# Shaping a minibinder for a bacterial Mrr domain

The binder covers two neighboring surfaces of a bacterial type IV restriction endonuclease Mrr domain-containing protein: an exposed β-strand, which pairs with the binder's second strand, and a largely hydrophobic helical patch, which receives the binder's second helix. Every structure and binding effect here is a computational prediction, with no experiment behind it.

Target: MGFEPPRLCVQVKSGNDPVDVKVLRELQGVMKNFGAESGLLVSWGGFKPTVISEGRRLFFEIRLWDSGNLIEAVLNHYDELPAELQAELPLKRVWALVLQE

Starting binder: MPLSRAEIERRARRALDEAIREGLIAGVSYLDVDDDTLTFVVTPRGAEGAVTPIATRGFLLLAALRRQ

In silico complex, binder last:
Amino acid sequence: MGFEPPRLCVQVKSGNDPVDVKVLRELQGVMKNFGAESGLLVSWGGFKPTVISEGRRLFFEIRLWDSGNLIEAVLNHYDELPAELQAELPLKRVWALVLQE
Amino acid sequence: MPLSRAEIERRARRALDEAIREGLIAGVSYLDVDDDTLTFVVTPRGAEGAVTPIATRGFLLLAALRRQ
């Protein structure tokens, strides 16, 4: 077999508190320990400003998703989700007429 | 009844196994569950093909824990 494809480290936090830089450094440590070239940190509570600044420096290896990013990704890729997840997140497209004067 | 850490690990493992069966990832190298955190290392089959479903499933599992 050829070379192994690159690994991805995903860390998901469901709490409402913004993530601080300690959490970002923990993710980097896991990436190093398990040979992951890319990381995704998902935090429902978002990120402190220092983490956002550090994330810009690390953009080519680590992405940061807050709740809005997660929701947007689900909406943009809904048809690509496994059927089990679609059943847990039933979405209905709704069209509303916008009245103009 | 609250979900135990072991039960959340089992459900996370099952979701990752399903992702392998559906061709989203080739394998799982690491999985860990903490109080409010799910961490895993996977080998994706495409550039970002598995990211959204895996992140969404992880969040739903953790959200279910918090509702207990």
């Amino acid at each position: 077999m050829g070379f192994e494809p690159p690994r991805l480290c995903v860390q998901v936090k469901s709490g409402n508190d913004p993530v601080d830089v300690k959490v970002l450094r923990e993710l980097q440590g896991v990436m190093k320990n398990f040979g992951a070239e890319s990381g995704l940190l998902v935090s429902w509570g978002g990120f402190k400003p220092t983490v956002i600044s550090e994330g810009r420096r690390l953009f080519f290896e680590i992405r940061l998703w807050d709740s809005g990013n997660l929701i947007e990704a689900v909406l943009n890729h809904y048809d690509e989700l496994p059927a089990e997840l679609q059943a847990e997140l039933p979405l209905k497209r709704v069209w509303a007429l916008v009245l103009q004067e | 009844m609250p979900l135990s850490r072991a039960e959340i690990e089992r459900r996370a493992r099952r979701a990752l196994d399903e992702a392998i069966r559906e061709g989203l990832i080739a394998g799982v190298s690491y999985l860990d569950v903490d109080d409010d955190t799910l961490t895993f290392v996977v080998t994706p089959r495409g550039a970002e093909g598995a990211v959204t479903p895996i992140a969404t499933r992880g969040f739903l599992l953790l959200a279910a824990l918090r509702r207990q």

Swaps are always in the binder, and the residues they touch are the target's. Each variant is built on and compared with the current lead, initially the starting binder. Its swaps carry forward only if it becomes the lead.

## The paired strands and nearby helix

What follows from proline in place of Phe40, lysine in place of Val41 and tyrosine in place of Thr56? Phe40 pairs backbones with target Val10, Val41 rests against Arg7, Cys9 and Phe34, and helical Thr56 touches Val74 and Leu85.

Prediction: The variant is far less likely to bind, by the model, and has no reliable pose. Proline lacks the backbone NH used in strand pairing, a plausible cause, though either other swap could contribute.

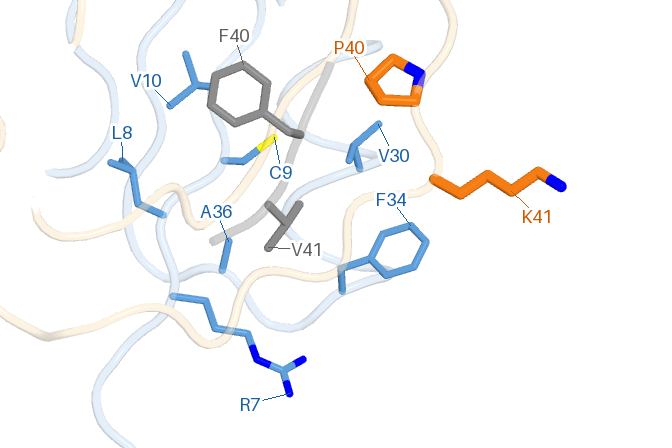
Lys41 and Pro40 overlaid on the starting pose near target Arg7, Cys9, Val10 and Phe34, with old side chains gray, new ones orange and target residues blue. These views use one predicted model apiece and draw its polar contacts as dashes; the description keeps to bonds found in a majority of the models.

What about glutamine in place of Glu48 and isoleucine in place of Thr52? Loop residue Glu48 forms a salt bridge with target Arg63, while helical Thr52 touches Ala73 and Val74.

Prediction: The pair is predicted to be neutral. The bridge disappears and Ile52 meets Trp65, Ala73 and His77, so the bridge may be dispensable or offset by packing.

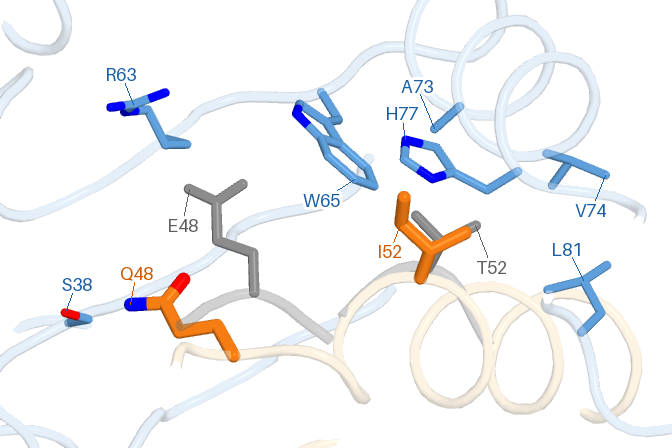
Ile52 and Gln48 with target Arg63, Trp65, Ala73 and His77.

How does the binder take leucine in place of Phe40 and tyrosine in place of Gly58? Phe40 packs against its strand partner, target Val10; helical Gly58 grazes Val12.

Prediction: Modelled binding hardly moves. Leu40 loses the packing but retains the backbone hydrogen bond, which may matter more. Tyr58 still only grazes Val12.

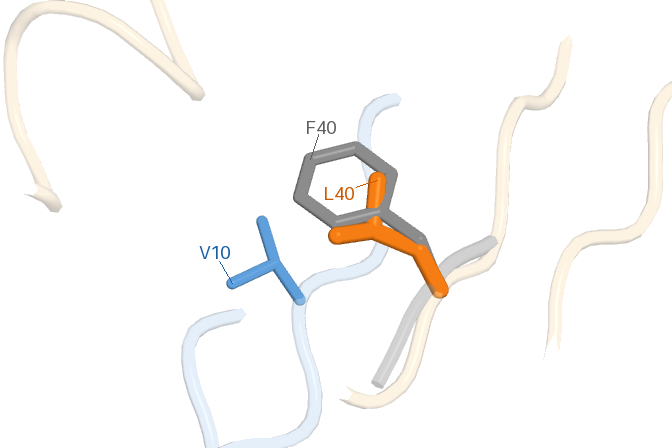
Binder Leu40 beside target Val10.

Consider arginine in place of Ala26, arginine in place of Thr52 and valine in place of Ala55: what changes? First-strand Ala26 has no steady partner, Thr52 touches target Ala73 and Val74, and helical Ala55 skims Val12, Leu40, Val42, Trp65 and Leu70.

Prediction: Binding is expected to stay level. Arg26 reaches Pro5, Arg52 meets Trp65, and Val55 contacts Val42 and Trp65. Losses elsewhere, including binder Ser29's hydrogen bond to Arg7, may cancel these gains.

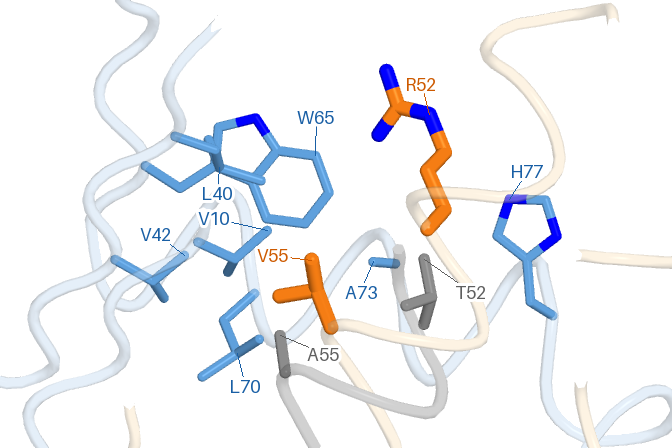
Val55 and Arg52 near target Val42, Trp65 and Ala73.

## The outer strand and the helical patch

What comes of alanine in place of Arg21, arginine in place of Tyr30 and valine in place of Thr56? First-helix Arg21 makes no lasting contact, first-strand Tyr30 covers target Val30 and Phe34, and Thr56 meets Val74 and Leu85.

Prediction: The model finds little difference. Ala21 remains uninvolved, Arg30 keeps only Phe34, and Val56 touches Val74 and Leu81, apparently an even trade.

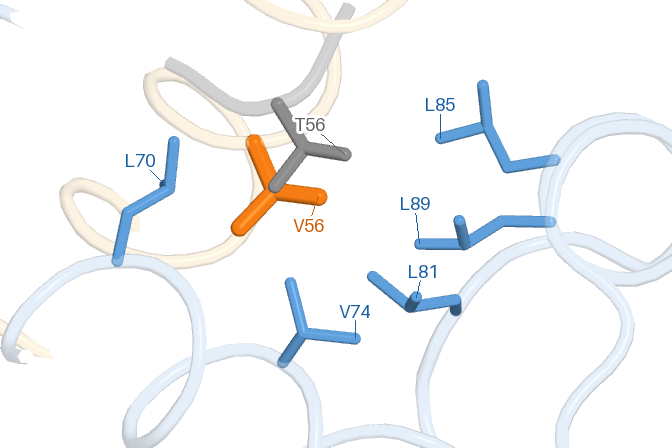
Val56 among target Val74, Leu81 and Leu85.

And valine in place of Ser29, with arginine in place of Tyr30? Ser29 hydrogen-bonds to target Arg7; Tyr30 lies against Val30 and Phe34.

Prediction: These swaps are predicted to be neutral. Val29 touches Arg7 without the hydrogen bond, and Arg30 retains Phe34, suggesting a tolerant edge.

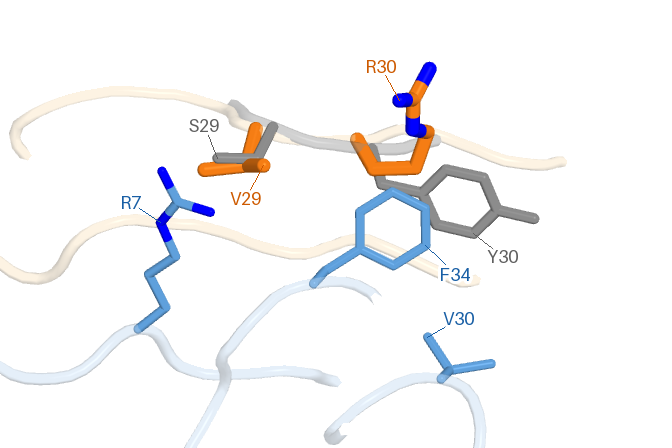
Val29 and Arg30 with target Arg7, Val30 and Phe34.

What happens with threonine in place of Ser29, tryptophan in place of Thr39 and glutamine in place of Pro53? Ser29 hydrogen-bonds to target Arg7, strand residue Thr39 does so to Gln11, and helical Pro53 touches Leu81 and Pro82.

Prediction: The variant is about as likely to bind, by the model. Thr29 shifts to Phe34, Trp39 spreads over Cys9, Gln11, Glu26, Leu27 and Val30, and Gln53 hydrogen-bonds to Glu80. New contacts may merely replace lost ones.

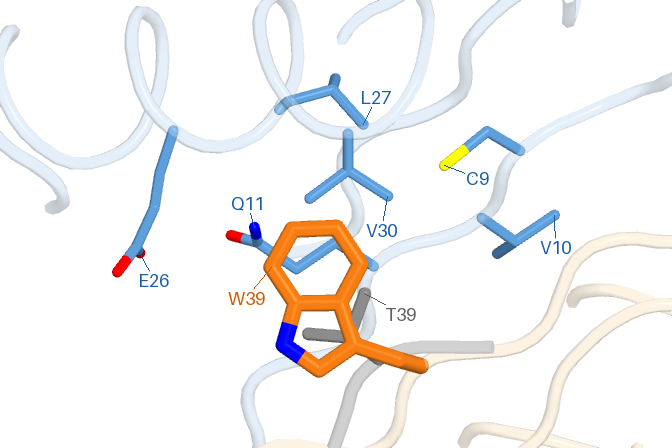
Trp39 near target Cys9, Gln11, Glu26, Leu27 and Val30.

How about serine in place of Arg45, aspartate in place of Gly49 and isoleucine in place of Thr56? Neither loop residue has a steady partner; Thr56 contacts target Val74 and Leu85.

Prediction: The combination is predicted to boost binding and becomes the current lead. Ser45 and Asp49 make no steady contact, while Ile56 nestles against Ala73, Val74 and Leu81. A nonpolar side chain larger than valine plausibly suits this patch, though the loop swaps may contribute.

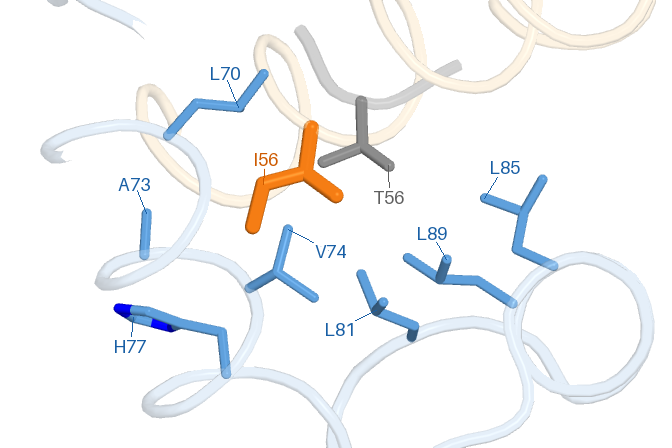
Ile56 among target Ala73, Val74 and Leu81.

What results from arginine in place of Tyr30, tryptophan in place of Thr39 and threonine in place of Ile56? Tyr30 covers target Val30 and Phe34, Thr39 hydrogen-bonds to Gln11, and Ile56 meets Ala73, Val74 and Leu81.

Prediction: Together they are predicted to be deleterious. Arg30 keeps Phe34, Trp39 trades its hydrogen bond for broader packing, and Thr56 retains only Val74. The first two appeared in neutral variants, so suspicion falls on position 56.

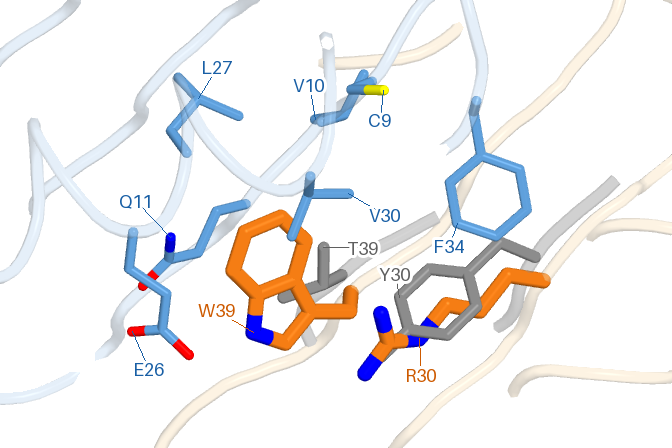
Trp39 and Arg30 near target Gln11, Leu27, Val30 and Phe34.

## The strand's ends and the adjoining helix face

Does anything shift with glutamine in place of Thr37 and glutamine in place of Leu62? Strand residue Thr37 touches target Gln11 and hydrogen-bonds to Lys13; helical Leu62 rests on Val12 and Ser14.

Prediction: No appreciable change in binding is computed. Gln37 preserves threonine's contacts. Gln62 hydrogen-bonds to Ser14, perhaps compensating as binder Asp36 loses its bonds to Ser14 and Gly15.

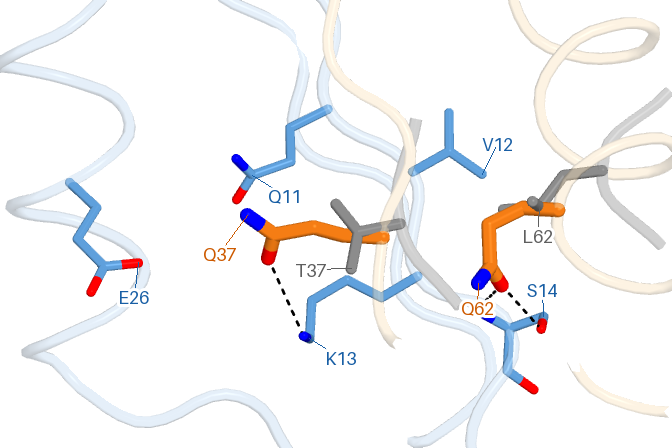
Gln37 and Gln62 beside target Gln11, Val12, Lys13 and Ser14.

What is the effect of tyrosine in place of Asp36, tyrosine in place of Val41 and leucine in place of Thr43? Loop residue Asp36 hydrogen-bonds to target Ser14 and Gly15, Val41 contacts Arg7, Cys9 and Phe34, and strand residue Thr43 brushes Pro5 and Arg7.

Prediction: The trio is predicted to diminish binding sharply, leaving no trustworthy pose. Both variants replacing Val41 fare this way, hinting that its site needs a compact side chain, but neither isolates it.

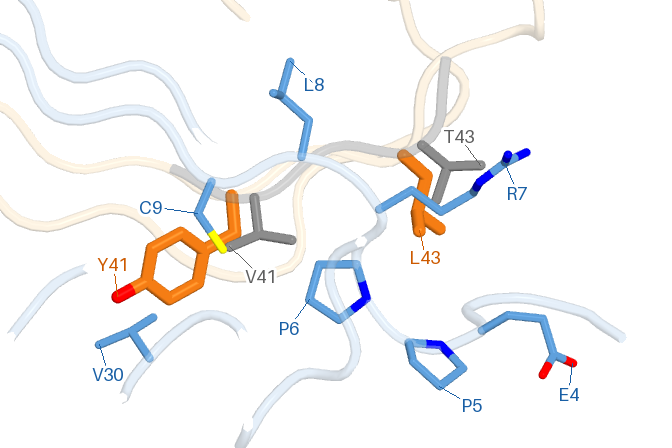
Tyr41 and Leu43 near target Pro5, Arg7 and Cys9.

Where do serine in place of Thr39, tyrosine in place of Val51 and threonine in place of Ile56 leave the binder? Thr39 touches and hydrogen-bonds to target Gln11, helical Val51 meets Leu8, and Ile56 contacts Ala73, Val74 and Leu81.

Prediction: It is less likely to bind, by the model. Ser39 keeps the hydrogen bond and Tyr51 adds Leu40, Arg63 and Trp65, but Thr56 loses Ala73. Both returns to threonine accompany a decline, supporting a preference for isoleucine.

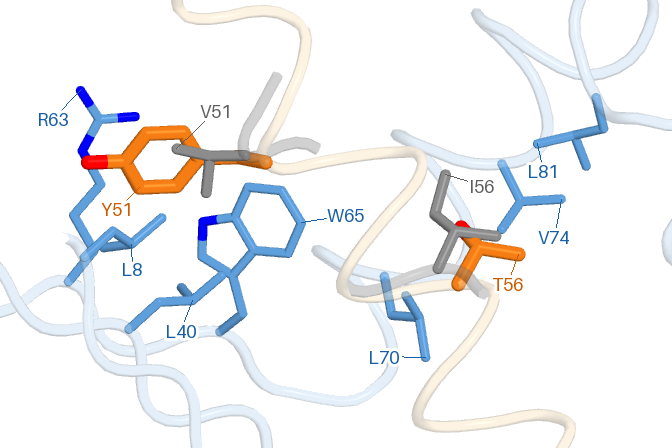
Thr56 and Tyr51 with target Leu8, Trp65, Val74 and Leu81.

What about arginine in place of Leu38 and phenylalanine in place of Leu62? Leu38 pairs backbones with target Val12, and Leu62 lies against Val12 and Ser14.

Prediction: These swaps are predicted to diminish binding. Arg38 preserves the pairing, but Phe62 has no steady contact and binder Phe59 loses Ser14. A rigid ring may fit worse than leucine or glutamine, although arginine could also be responsible.

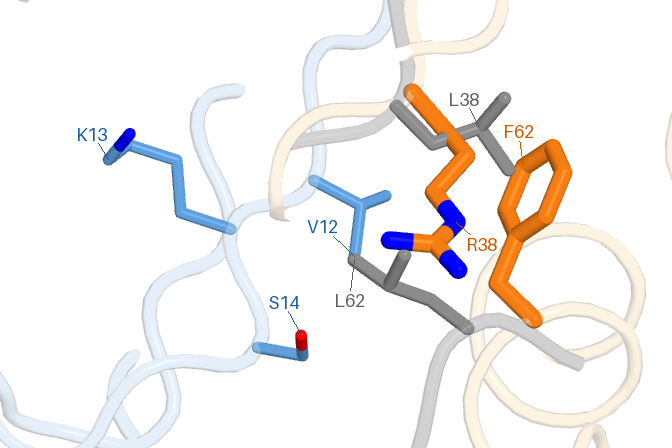
Arg38 and Phe62 near target Val12, Lys13 and Ser14.

## The interface's edges and the middle of the helix

How do tryptophan in place of Ser29 and phenylalanine in place of Tyr30 fare? Ser29 hydrogen-bonds to target Arg7, and Tyr30 covers Val30 and Phe34.

Prediction: The expected effect is neutral. Trp29 leans on Arg7 and Phe30 keeps tyrosine's partners, so neither hydroxyl seems essential.

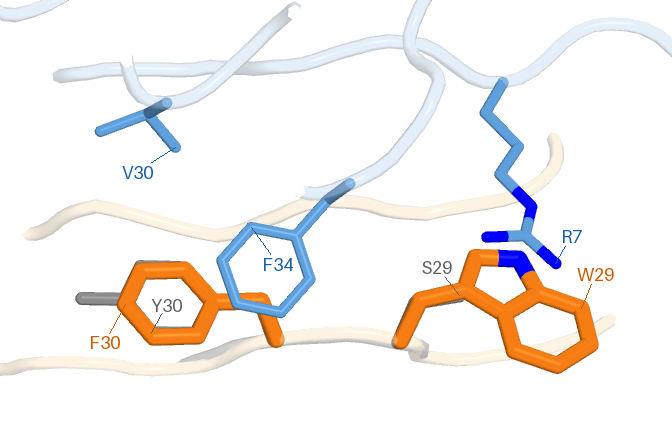
Phe30 and Trp29 with target Arg7, Val30 and Phe34.

What comes of leucine in place of Thr43 and tryptophan in place of Leu60? Thr43 skims target Pro5 and Arg7; helical Leu60 touches Leu85 and Leu89.

Prediction: Computed binding stays much the same. Leu43 meets Pro5 and Trp60 keeps the same leucines, so extra bulk apparently adds little.

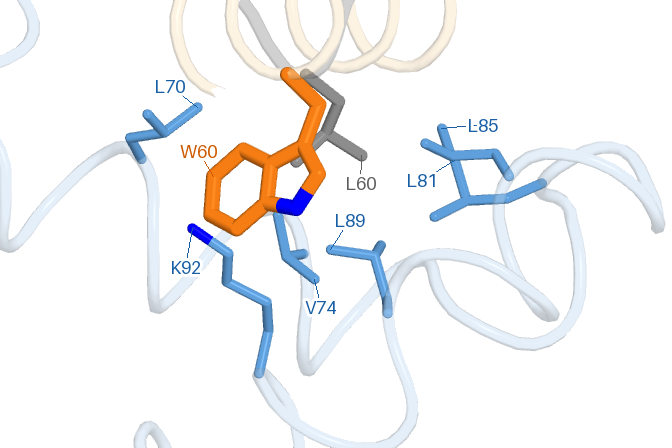
Trp60 beside target Leu85 and Leu89.

What happens with glutamine in place of Met1, valine in place of Ala55 and alanine in place of Gly58? Terminal Met1 has no steady partner, Ala55 grazes target Val10, Val12 and Leu40, and Gly58 brushes Val12.

Prediction: The set is predicted to be beneficial and becomes the current lead. Gln1 stays uninvolved, Val55 meets Trp65, and Ala58 contacts Val12. Small nonpolar additions may fill gaps, and alanine favors helices more than glycine does. Val55 also appeared in a neutral variant, so credit remains uncertain.

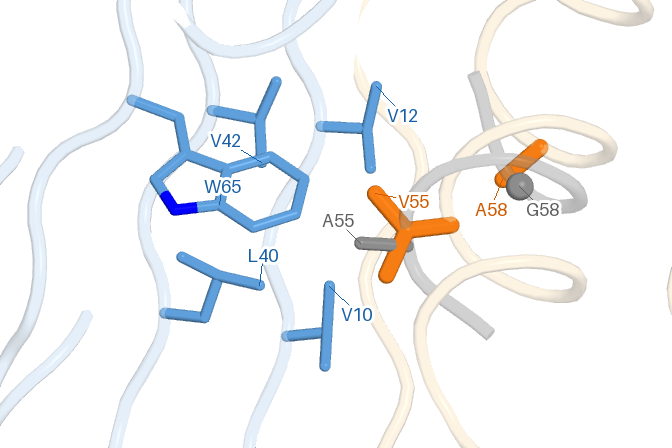
Val55 and Ala58 near target Val10, Val12, Leu40 and Trp65.

And tyrosine in place of Arg57, with arginine in place of Leu60? Both helix residues touch target Leu85, and Leu60 also meets Leu89.

Prediction: This variant is more likely to bind, by the model, and takes over as the current lead. Both new residues contact Leu85, and Arg60 forms a salt bridge with Glu88. That pairing, unavailable to leucine or tryptophan, may explain the gain, though tyrosine's share is unknown.

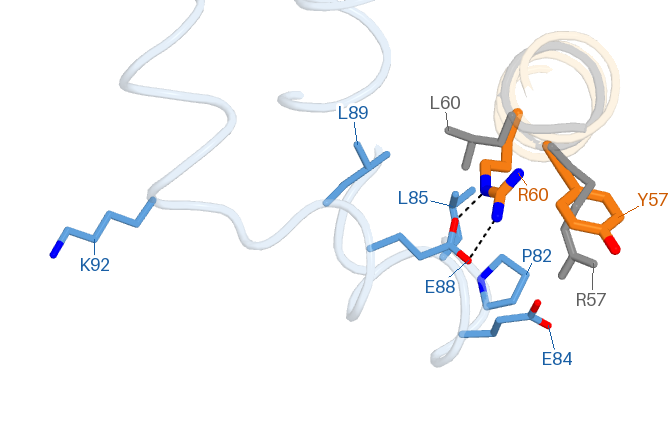
Arg60 and Tyr57 with target Leu85, Glu88 and Leu89.

What follows from leucine in place of Phe40 and glutamate in place of Asp49? Phe40 packs and pairs with target Val10, while Asp49 now touches His77.

Prediction: The pair is predicted to be neutral. Leu40 again keeps the backbone bond and Glu49 only brushes His77, suggesting neither side-chain contact is critical.

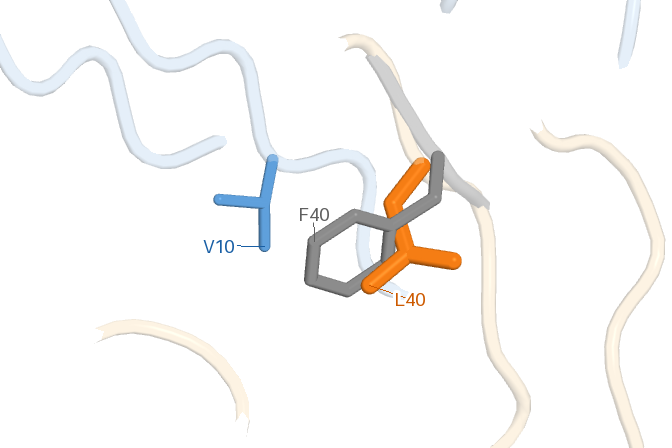
Binder Leu40 next to target Val10.

How does the helix take lysine in place of Pro53, leucine in place of Phe59 and leucine in place of Ala63? Pro53 skims target His77, Glu80 and Leu81, Phe59 contacts Val12, Ser14, Trp44 and Leu70, and Ala63 grazes Ser14.

Prediction: The swaps are predicted to be strongly deleterious. Lys53 scarcely reaches Glu80, Leu63 meets Leu89, and Leu59 keeps Leu70 but trades its other partners for Val74 and Leu89. Losing the ring against Trp44 is a plausible cause, though untested alone.

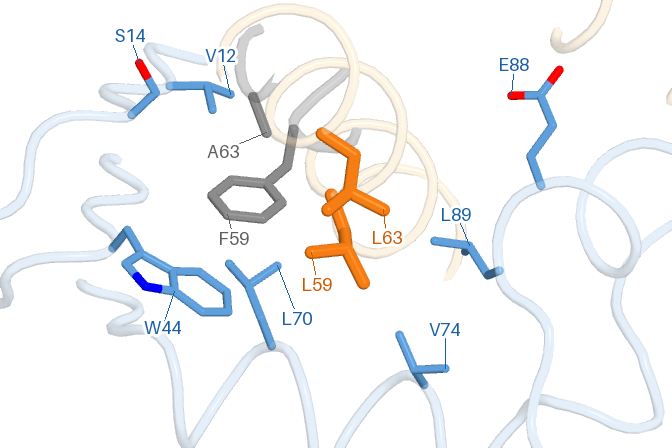
Leu59 and Leu63 near target Val12, Trp44, Leu70 and Leu89.

## What this target wants

The best design carries Gln1, Ser45, Asp49, Val55, Ile56, Tyr57, Ala58 and Arg60. By the model, it is far more likely to bind than the starting binder, and its interface is confidently predicted.

Final binder: QPLSRAEIERRARRALDEAIREGLIAGVSYLDVDDDTLTFVVTPSGAEDAVTPIVIYAFRLLAALRRQ

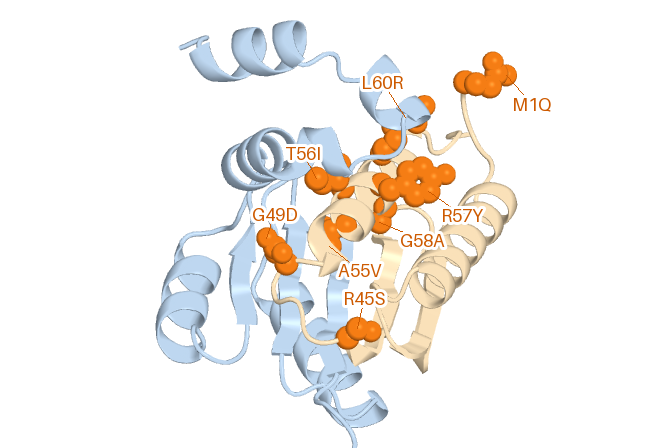
The final complex, with target pale blue, binder pale orange and side chains that differ from the start as orange spheres.

The predictions favor unbroken backbone pairing from binder positions 38, 40 and 42 to target Val12, Val10 and Leu8, with compact Val41 against Cys9 and Phe34. On the helix, they favor small nonpolar residues at 55 and 58, isoleucine at 56 against Ala73, Val74 and Leu81, and aromatic Phe59 against Trp44. At the rim, they favor Tyr57 on target Leu85 together with Arg60 facing Glu88. Binder positions 29, 30 and 52 appear tolerant.

The predictions argue against proline in the paired strand, large or charged residues at 41, threonine or tyrosine at 56, leucine at 59, and Arg38 with Phe62. All these preferences come from combined swaps, so each remains an inference.